# Designing a minibinder against a TRAP transporter TatT component

The target is a TRAP transporter TatT component family protein from Pseudomonadota.

Target sequence: MPLRILRCRAAFASLAMAWLALSGCTTSQLVARGAAPLIDHGVAAMNRETDLELARASIPANLKMIEALLLADPGNAAYRVQAAMGFYGYTLGFVETDDRDRAAALYGRAREHAIAALDRSGLAQAMLMGDAAELEQALEKLDVRAVPALFWTASTWGKWIELQLDDPARLAELPRVEALMQRVLALDETYYHGGAHVFFGVYYGGRAPMFGGDFARSAMHFDRAAALSQNRLQLVEVYRARYLLRQMGAREAFHTTLGRVLDAPASSDPDLNLANALAKKQAADLLAQEEELF

Starting binder sequence: NKEAEKYMKDMMRINDENKDDFIETVKKLPKKQKEKQLELMLEEIRINLKYTEEYLKEFGPSKNGDKLIDKLYKVAETVLKKAG

Predicted complex (target, then binder):
Amino acid sequence: MPLRILRCRAAFASLAMAWLALSGCTTSQLVARGAAPLIDHGVAAMNRETDLELARASIPANLKMIEALLLADPGNAAYRVQAAMGFYGYTLGFVETDDRDRAAALYGRAREHAIAALDRSGLAQAMLMGDAAELEQALEKLDVRAVPALFWTASTWGKWIELQLDDPARLAELPRVEALMQRVLALDETYYHGGAHVFFGVYYGGRAPMFGGDFARSAMHFDRAAALSQNRLQLVEVYRARYLLRQMGAREAFHTTLGRVLDAPASSDPDLNLANALAKKQAADLLAQEEELF
Amino acid sequence: NKEAEKYMKDMMRINDENKDDFIETVKKLPKKQKEKQLELMLEEIRINLKYTEEYLKEFGPSKNGDKLIDKLYKVAETVLKKAG
């Protein structure tokens, strides 16, 4: 092979590698983005799971797989949302009741993923912690495409604060969480099975009126969430009992509501299977504690 | 901190607006349920006392902080006396 032909092949290979570097897309990023349908199917399969021990055992591996993809494609907002949702769901379903400190750490980790997704969706992290009036103005500029990142940022942040209520820095952040979730309601009240209404149901029902709660507003939000899922999402009724009915001292309504959750037939929507399996377990646990709670 | 000062002022107003309704509700409950509601109230008071005490420690004197502490002790005393 002539030496001039060998040098031309090497120069072409060097130019091709330089062009790929200048495009800003790596082979690892392309492979990571190509996994999106598998991740989406994995999330759907997990949402259809009814065996809570299988879910508890398998969710951590799924979360680590998503985080591995994020090492290859750290700016992937969809994977960030899925990570935030997955860490939130795992912590809520399997960690919070047994290990409050670990739950706070995992909600914090979920929050970091959600904030990264929100940054990619048009709201910089510095704005979340900056001037409150500027935050409100920035929220008004967002459209429906930001709803997943907004919702999971507010949800994870709210739970992270809830586990640290005696820290003045955390409690002072609550108006910001509320502002994000109000924007979700304004943009798409139906997102995540009416999840913003569940959030405000807990927000207004989890505290006595003497301390800033509002039982009427709580009831309205829980009723709207139930309507949006056509009463198929039983976690709505579990949260109504856990937060609103307990705070009201409404023992009979608490008992009756949780009994209906235990007796509810399988939903026609298989994508609610995991949520409703958790709802039945949590209803049974709350009923077992009824004497202590009241 | 402007947000913390507003929180403390709002909490005092909210306590005043809702204390009598809480007392009336709790008075009507059976003894065990009444005691549980009073425990919930005392826990919320403890959280707000800790918040305010930590705020004063971190940010120094605050008139609203001192007033909220006094309010929370007074509310606890009044509710326990009238409903306990």
């Amino acid at each position: 092979m002539p030496l001039r032909i060998l040098r031309c092949r090497a120069a072409f290979a060097s130019l091709a590698m330089a062009w790929l570097a200048l495009s800003g897309c790596t082979t690892s990023q392309l492979v990571a983005r190509g996994a999106a349908p598998l991740i989406d199917h994995g999330v759907a399969a997990m949402n259809r799971e009814t065996d809570l021990e299988l879910a508890r055992a398998s969710i951590p591996a799924n979360l680590k797989m998503i985080e591995a993809l994020l090492l290859a494609d750290p700016g992937n907002a969809a994977y960030r949302v899925q990570a935030a949702m997955g860490f939130y769901g795992y912590t809520l379903g399997f960690v919070e009741t047994d290990d409050r400190d670990r739950a706070a750490a995992l909600y914090g980790r979920a929050r970091e993923h959600a904030i990264a997704a929100l940054d990619r969706s048009g709201l910089a992290q510095a704005m979340l912690m900056g001037d409150a009036a500027e935050l409100e103005q920035a929220l008004e500029k967002l459209d429906v495409r930001a709803v997943p990142a907004l919702f999971w940022t507010a949800s994870t942040w709210g739970k992270w604060i809830e586990l640290q209520l005696d820290d003045p820095a955390r409690l002072a952040e609550l108006p910001r969480v509320e502002a994000l979730m109000q924007r979700v309601l304004a943009l798409d009240e139906t997102y995540y099975h009416g999840g913003a209404h569940v959030f405000f149901g807990v927000y207004y029902g989890g505290r006595a009126p003497m301390f800033g709660g509002d039982f009427a507003r709580s009831a309205m939000h829980f009723d709207r969430a139930a309507a949006l899922s056509q009463n198929r999402l039983q976690l709505v009724e579990v949260y109504r009992a856990r937060y609103l009915l307990r705070q009201m001292g409404a023992r009979e309504a608490f008992h009756t509501t949780l009994g209906r959750v235990l007796d509810a037939p399988a939903s026609s929507d298989p994508d609610l299977n995991l949520a409703n399996a958790l709802a039945k377990k949590q209803a049974a646990d709350l009923l077992a504690q009824e004497e202590e709670l009241f | 901190n402007k947000e913390a000062e507003k929180y403390m002022k709002d909490m005092m107003r909210i306590n005043d607006e809702n204390k009598d309704d809480f007392i009336e509700t709790v008075k009507k409950l059976p003894k065990k349920q009444k005691e549980k509601q009073l425990e919930l109230m005392l826990e919320e008071i403890r959280i707000n006392l800790k918040y305010t005490e930590e705020y004063l420690k971190e940010f120094g004197p605050s008139k609203n902080g001192d007033k909220l502490i006094d309010k929370l002790y007074k509310v606890a005393e009044t509710v326990l006396k009238k409903a306990g």

None of these binders has been made or tested, so every structure and binding outcome here is a computed prediction.

## Asn18His

Q: Does Asn18His impair binding to the target?

A: No, it is predicted to improve binding. On the binder's first helix, Asn18 rests against Pro209 and Met210 in a target loop, and histidine keeps the same partners. Its flat ring may cover these nonpolar side chains better than a small amide does. His18 joins the baseline, the best design so far.

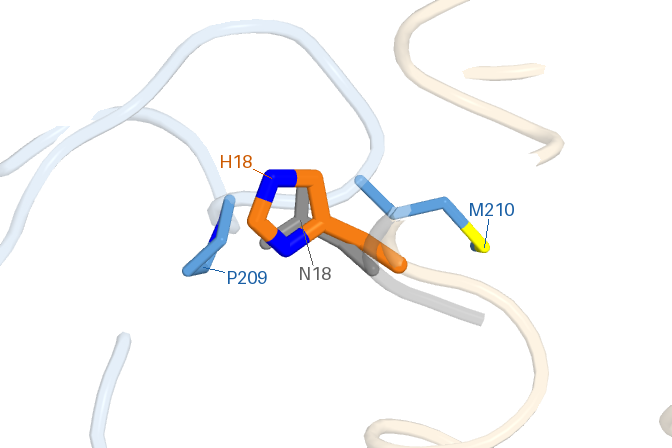
Asn18His, with the old side chain in gray, the new one in orange, and target Pro209 and Met210 in blue. Here and below, any dashes link polar atoms that lie close in one sampled model; only those that persist from model to model count as bonds in the text.

## Glu44Met

Q: Suppose Glu44Met were present. Would this candidate be a poorer binder?

A: Yes, a far poorer one in the prediction. Glu44, on the binder's second helix, lies against target Phe211. With methionine there, the binder cannot be placed reliably, so there are no new contacts to interpret. Glutamate may supply polar character that this spot needs, and the baseline keeps it.

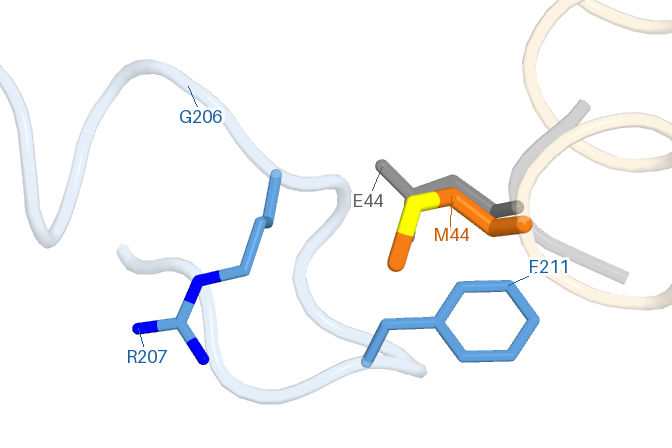
Glu44Met beside target Gly206, Arg207 and Phe211.

## Glu54Tyr

Q: Is Glu54Tyr likely to make the binder stickier toward the target?

A: Yes, it is predicted to be much stickier. Glu54, on the second helix, touches target Pro168, while tyrosine reaches Ala169 as well. An aromatic ring plausibly suits this nonpolar stretch of target helix better than a charged group.

Nearby, target Asp166 gains a salt bridge with binder Arg46, and its backbone gains a hydrogen bond with binder Lys50. The improvement comes despite binder Glu43 sitting near that same negative charge and binder Ile14 losing touch with target Phe211. Tyr54 is carried forward.

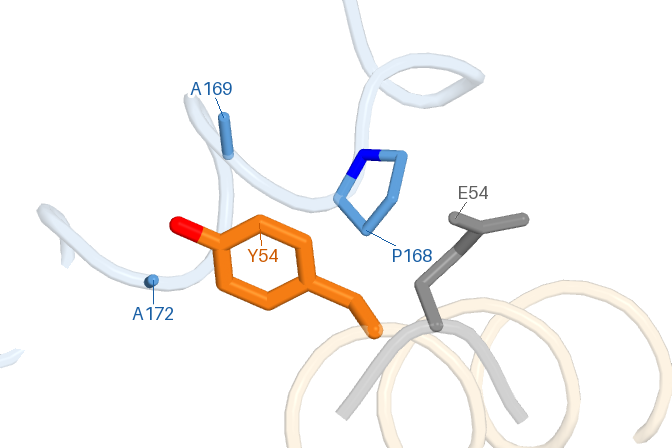
Glu54Tyr with target Pro168, Ala169 and Ala172, the old binder overlaid on the new pose.

## Lys36Tyr

Q: Does Lys36Tyr strengthen or weaken the complex?

A: It greatly weakens the modelled complex. Lys36, on the second helix, hydrogen-bonds to the backbone of target Glu292 and lies along Leu293 and Phe294 at the end of the target chain. Tyrosine abandons these to lean on target Arg246 and hydrogen-bond with it, and binder Lys32 loses its salt bridge to target Glu291. Leaving the hydrophobic chain end may be the main cost. Lys36 stays.

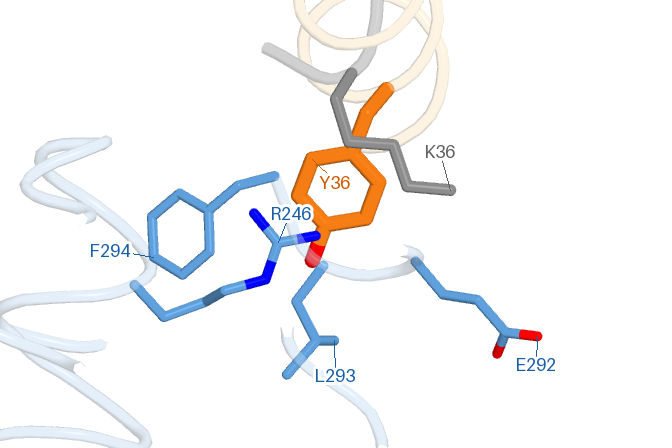
Lys36Tyr among target Arg246, Glu292, Leu293 and Phe294.

## Lys36Val

Q: Does Lys36Val impair binding?

A: No, predicted binding is left intact. Valine cannot make lysine's hydrogen bond to target Glu292, but it still meets Leu293 and Phe294. Set beside the tyrosine result, this suggests that nonpolar contact matters more here than the charge or the hydrogen bond. With no clear gain, the baseline keeps lysine.

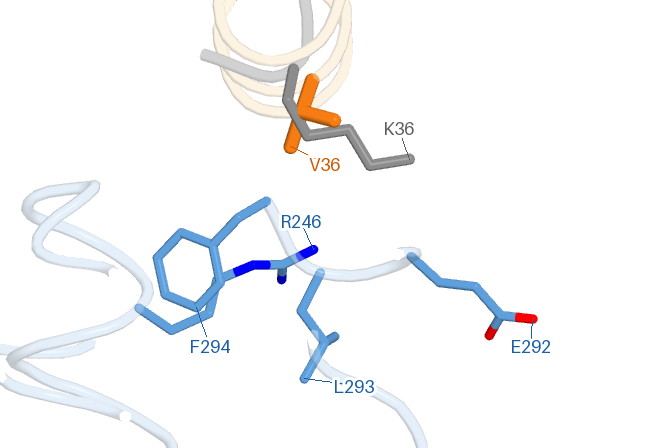
Lys36Val among target Arg246, Glu292, Leu293 and Phe294.

## Thr78Ile

Q: Suppose the binder carried Thr78Ile. Would it bind more poorly?

A: Yes, it is expected to. Position 78, on the third helix, makes no lasting target contact with either side chain, so the effect appears indirect. Binder Phe22 shifts from target Met210 to Ala208, Pro209 and Phe215. Binder Val75 also leaves Met210, and binder Met41 parts from target Phe211. Isoleucine may alter how the helices fit together around this loop. The change is dropped.

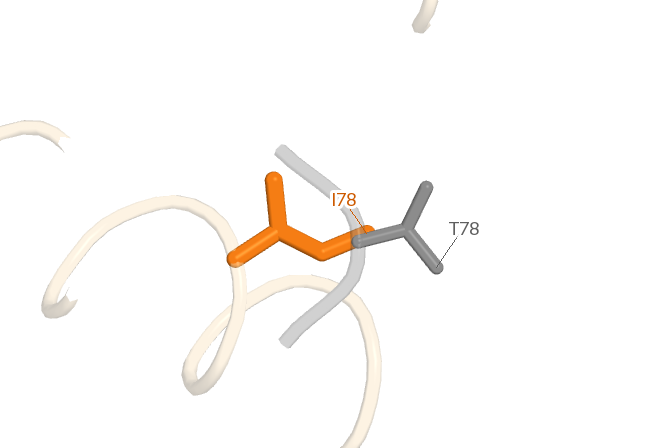
Thr78Ile, with no target residue near enough to be drawn.

## Ile14Asn

Q: Is Ile14Asn likely to make the binder stickier?

A: Yes, likely stickier, according to the prediction. Ile14, on the first helix, touches target Met210 and Gly212, whereas asparagine touches only Met210. However, neighboring binder Asn15 gains a backbone-to-backbone hydrogen bond with Met210. Binder Gln37 also bonds to the backbone of target Gln247, and binder Glu3 meets target Ala132. A less bulky, polar residue may let the loop settle more favorably. Asn14 enters the baseline.

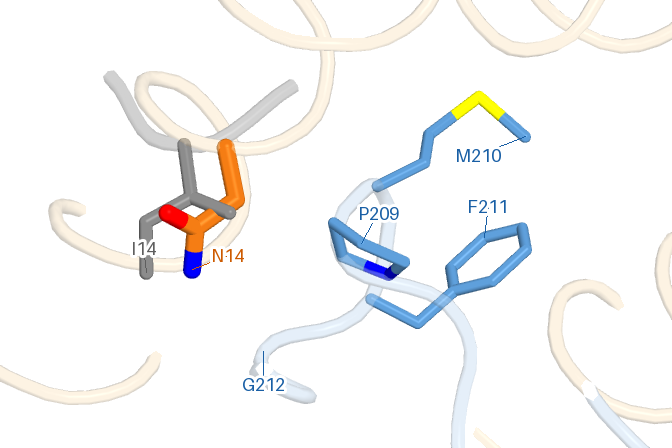
Ile14Asn alongside target Pro209, Met210, Phe211 and Gly212.

## Lys32His

Q: Does Lys32His strengthen or weaken the complex?

A: It is predicted to do neither. Lys32, on the second helix, forms a salt bridge with target Glu291 and a hydrogen bond to its backbone. Histidine simply rests against that residue. Charge pairs open to water often contribute little, which could explain why the loss is tolerated. The baseline is unchanged.

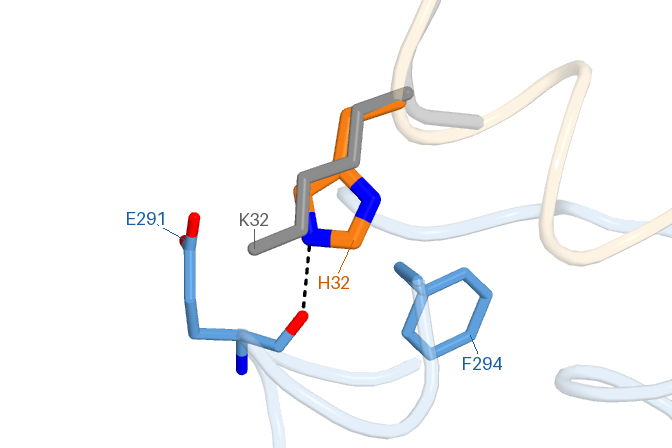
Lys32His near target Glu291 and Phe294.

## Phe22Val

Q: Does Phe22Val impair binding?

A: Yes, computed binding is impaired. Both side chains reach target Met210 from the first helix, but with valine, binder Met41 loses target Met210 and Phe211, and binder Asn15 loses its backbone-to-backbone bond. New hydrogen bonds from binder Gln33, Gln37 and Glu44 do not make up the difference. The phenyl ring may help shape the surface that receives the loop, and it stays.

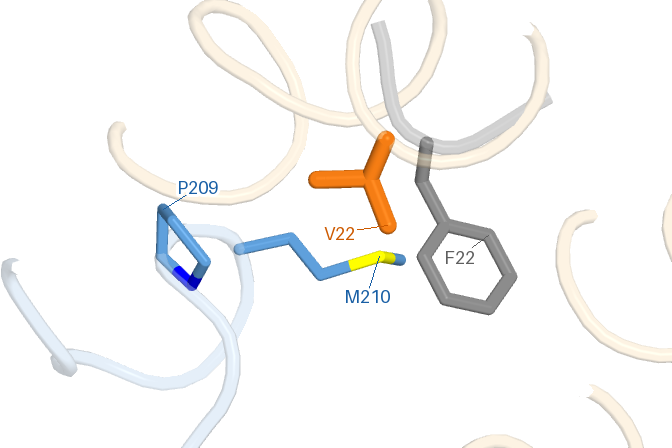
Phe22Val next to target Pro209 and Met210.

## Lys32Pro

Q: Suppose Lys32Pro were present. Would the candidate be a poorer binder?

A: No, it is predicted to be about as good as before. Proline gives up all of lysine's interactions with target Glu291 and only grazes target Phe294. Like histidine, it suggests that the salt bridge is dispensable. Proline often disrupts helices, yet this position seems to accept it. The baseline retains Lys32.

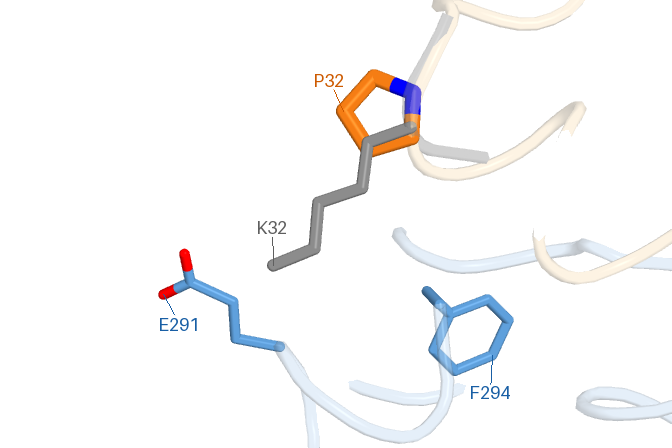
Lys32Pro near target Glu291 and Phe294.

## Met11Ile

Q: Is Met11Ile likely to make the binder stickier?

A: No, predicted binding is essentially unchanged. Either hydrophobic side chain meets target Phe211 from the first helix, so the exact shape may matter little. Elsewhere, binder Glu44 gains a hydrogen bond to the backbone of target Ala208, while binder Gln37 and Val75 lose their links to target Gln247 and Met210, respectively. Met11 remains.

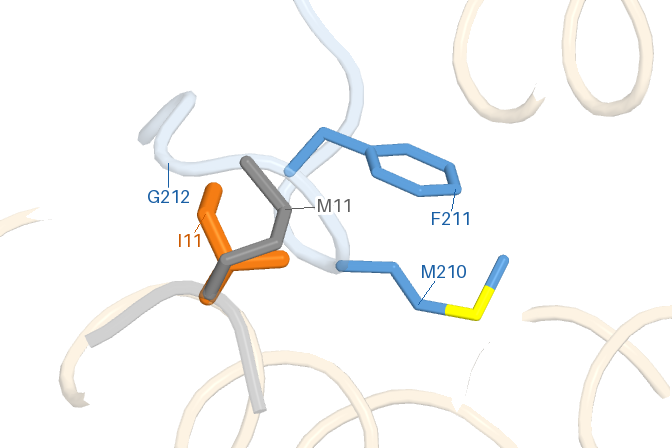
Met11Ile beside target Met210, Phe211 and Gly212.

## Ile45Ala

Q: Does Ile45Ala strengthen or weaken the complex?

A: Neither, as modelled. Ile45, on the second helix, touches target Phe211, and the much smaller alanine still does. Binder Gln37 and Glu44 gain hydrogen bonds, while binder Glu3, Lys50 and Val75 lose some contact. Bulk at position 45 seems unnecessary, although these shifts may mask a cost. The change is not kept.

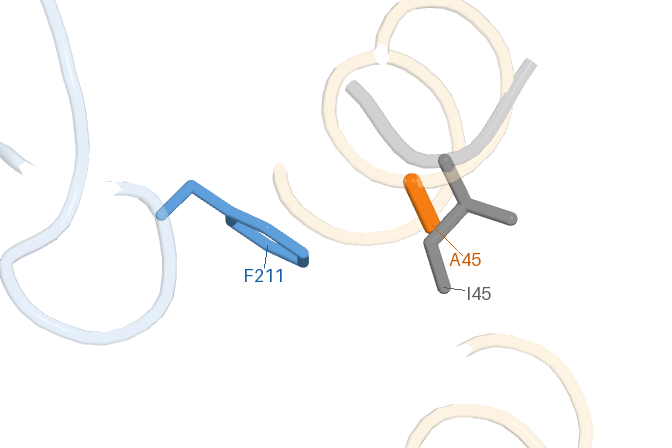
Ile45Ala facing target Phe211.

## Met41Ile

Q: Does Met41Ile impair binding?

A: No, binding is expected to hold. From the second helix, isoleucine contacts target Met210 and Phe211 just as methionine does, probably filling the same hydrophobic role. Binder Glu44 gains hydrogen bonds to target Ala208 and Gln247, while target Met210 loses its contact with binder Val75 and its backbone-to-backbone bond with binder Asn15. The baseline keeps Met41.

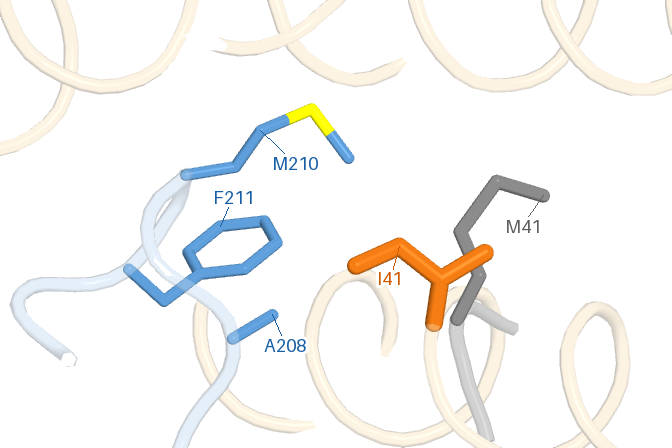
Met41Ile with target Ala208, Met210 and Phe211.

## Phe22Met

Q: Suppose the binder carried Phe22Met. Would it become a poorer binder?

A: Yes, the prediction is a poorer one. Methionine keeps phenylalanine's contact with target Met210 and adds Ala208 and Pro209. Yet binder Asn15 loses its backbone-to-backbone bond, and binder Lys50 no longer nestles against target Asp166 and Pro168. Since valine also falls short, the rigid aromatic ring may matter more than hydrophobicity or reach alone. Phe22 is retained.

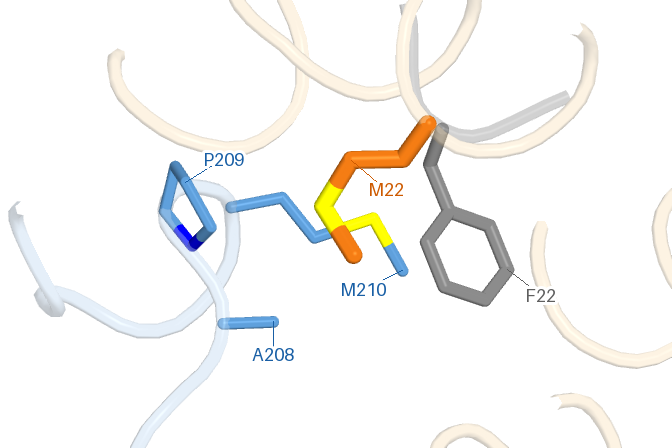
Phe22Met next to target Ala208, Pro209 and Met210.

## Val75Leu

Q: Is Val75Leu likely to make the binder stickier?

A: No, computed binding stays about the same. Val75, on the third helix, touches target Met210, and leucine extends to Phe211 too. Meanwhile, binder Lys19 loses contact with Met210, and binder Lys36 approaches the like charge of target Arg246. These effects may cancel out, and Val75 stays.

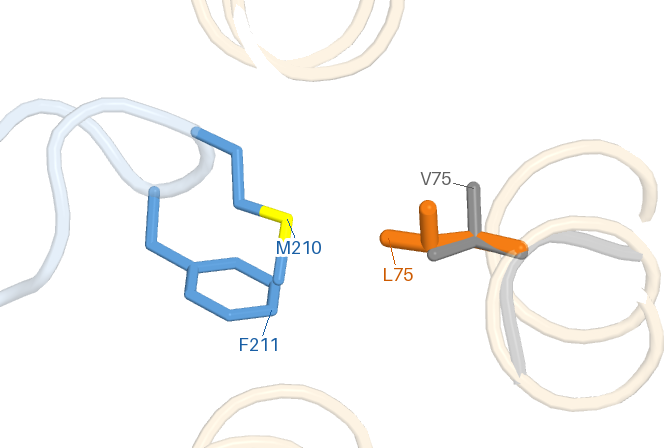
Val75Leu beside target Met210 and Phe211.

## The final design: Ile14Asn/Asn18His/Glu54Tyr

The best candidate overall carries Ile14Asn/Asn18His/Glu54Tyr. It is predicted to bind far better than the start, and its interface is modelled with confidence.

Final sequence: NKEAEKYMKDMMRNNDEHKDDFIETVKKLPKKQKEKQLELMLEEIRINLKYTEYYLKEFGPSKNGDKLIDKLYKVAETVLKKAG

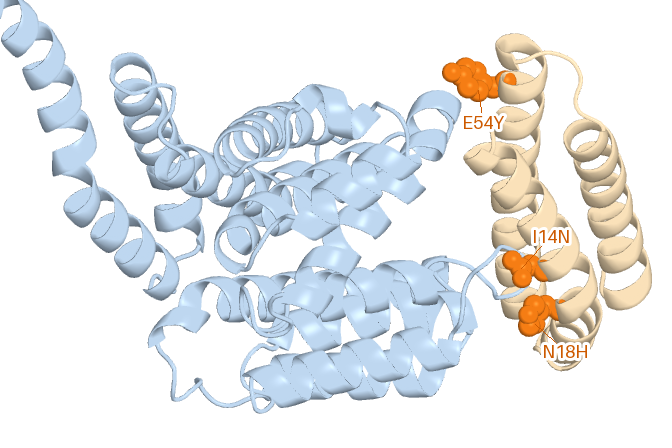
The final complex, with the target in pale blue, the binder in pale orange, and the side chains changed by Ile14Asn/Asn18His/Glu54Tyr as orange spheres.

## What this target wants from a binder

The predictions favor a largely hydrophobic cradle for target Met210 and Phe211, built from binder positions 11, 22, 41, 45 and 75. Position 22 does best with phenylalanine, while the others each tolerate the nonpolar alternative tried. Along the same loop, the favored binder residues are His18 against target Pro209 and Met210, a compact, polar Asn14, and Asn15 bonding to the target backbone.

At target Pro168 and Ala169, the predictions favor tyrosine over glutamate at binder position 54, alongside the binder's Lys50 and Tyr51. At the target's chain end, they favor a side chain at binder position 36 that lies against Leu293 and Phe294, as lysine and valine do. The salt bridge from binder position 32 appears optional.

The binder changes to avoid, by these predictions, are Glu44Met and Lys36Tyr above all, followed by Phe22Val, Phe22Met and Thr78Ile, the last of which appears to disturb the cradle without steadily touching the target itself.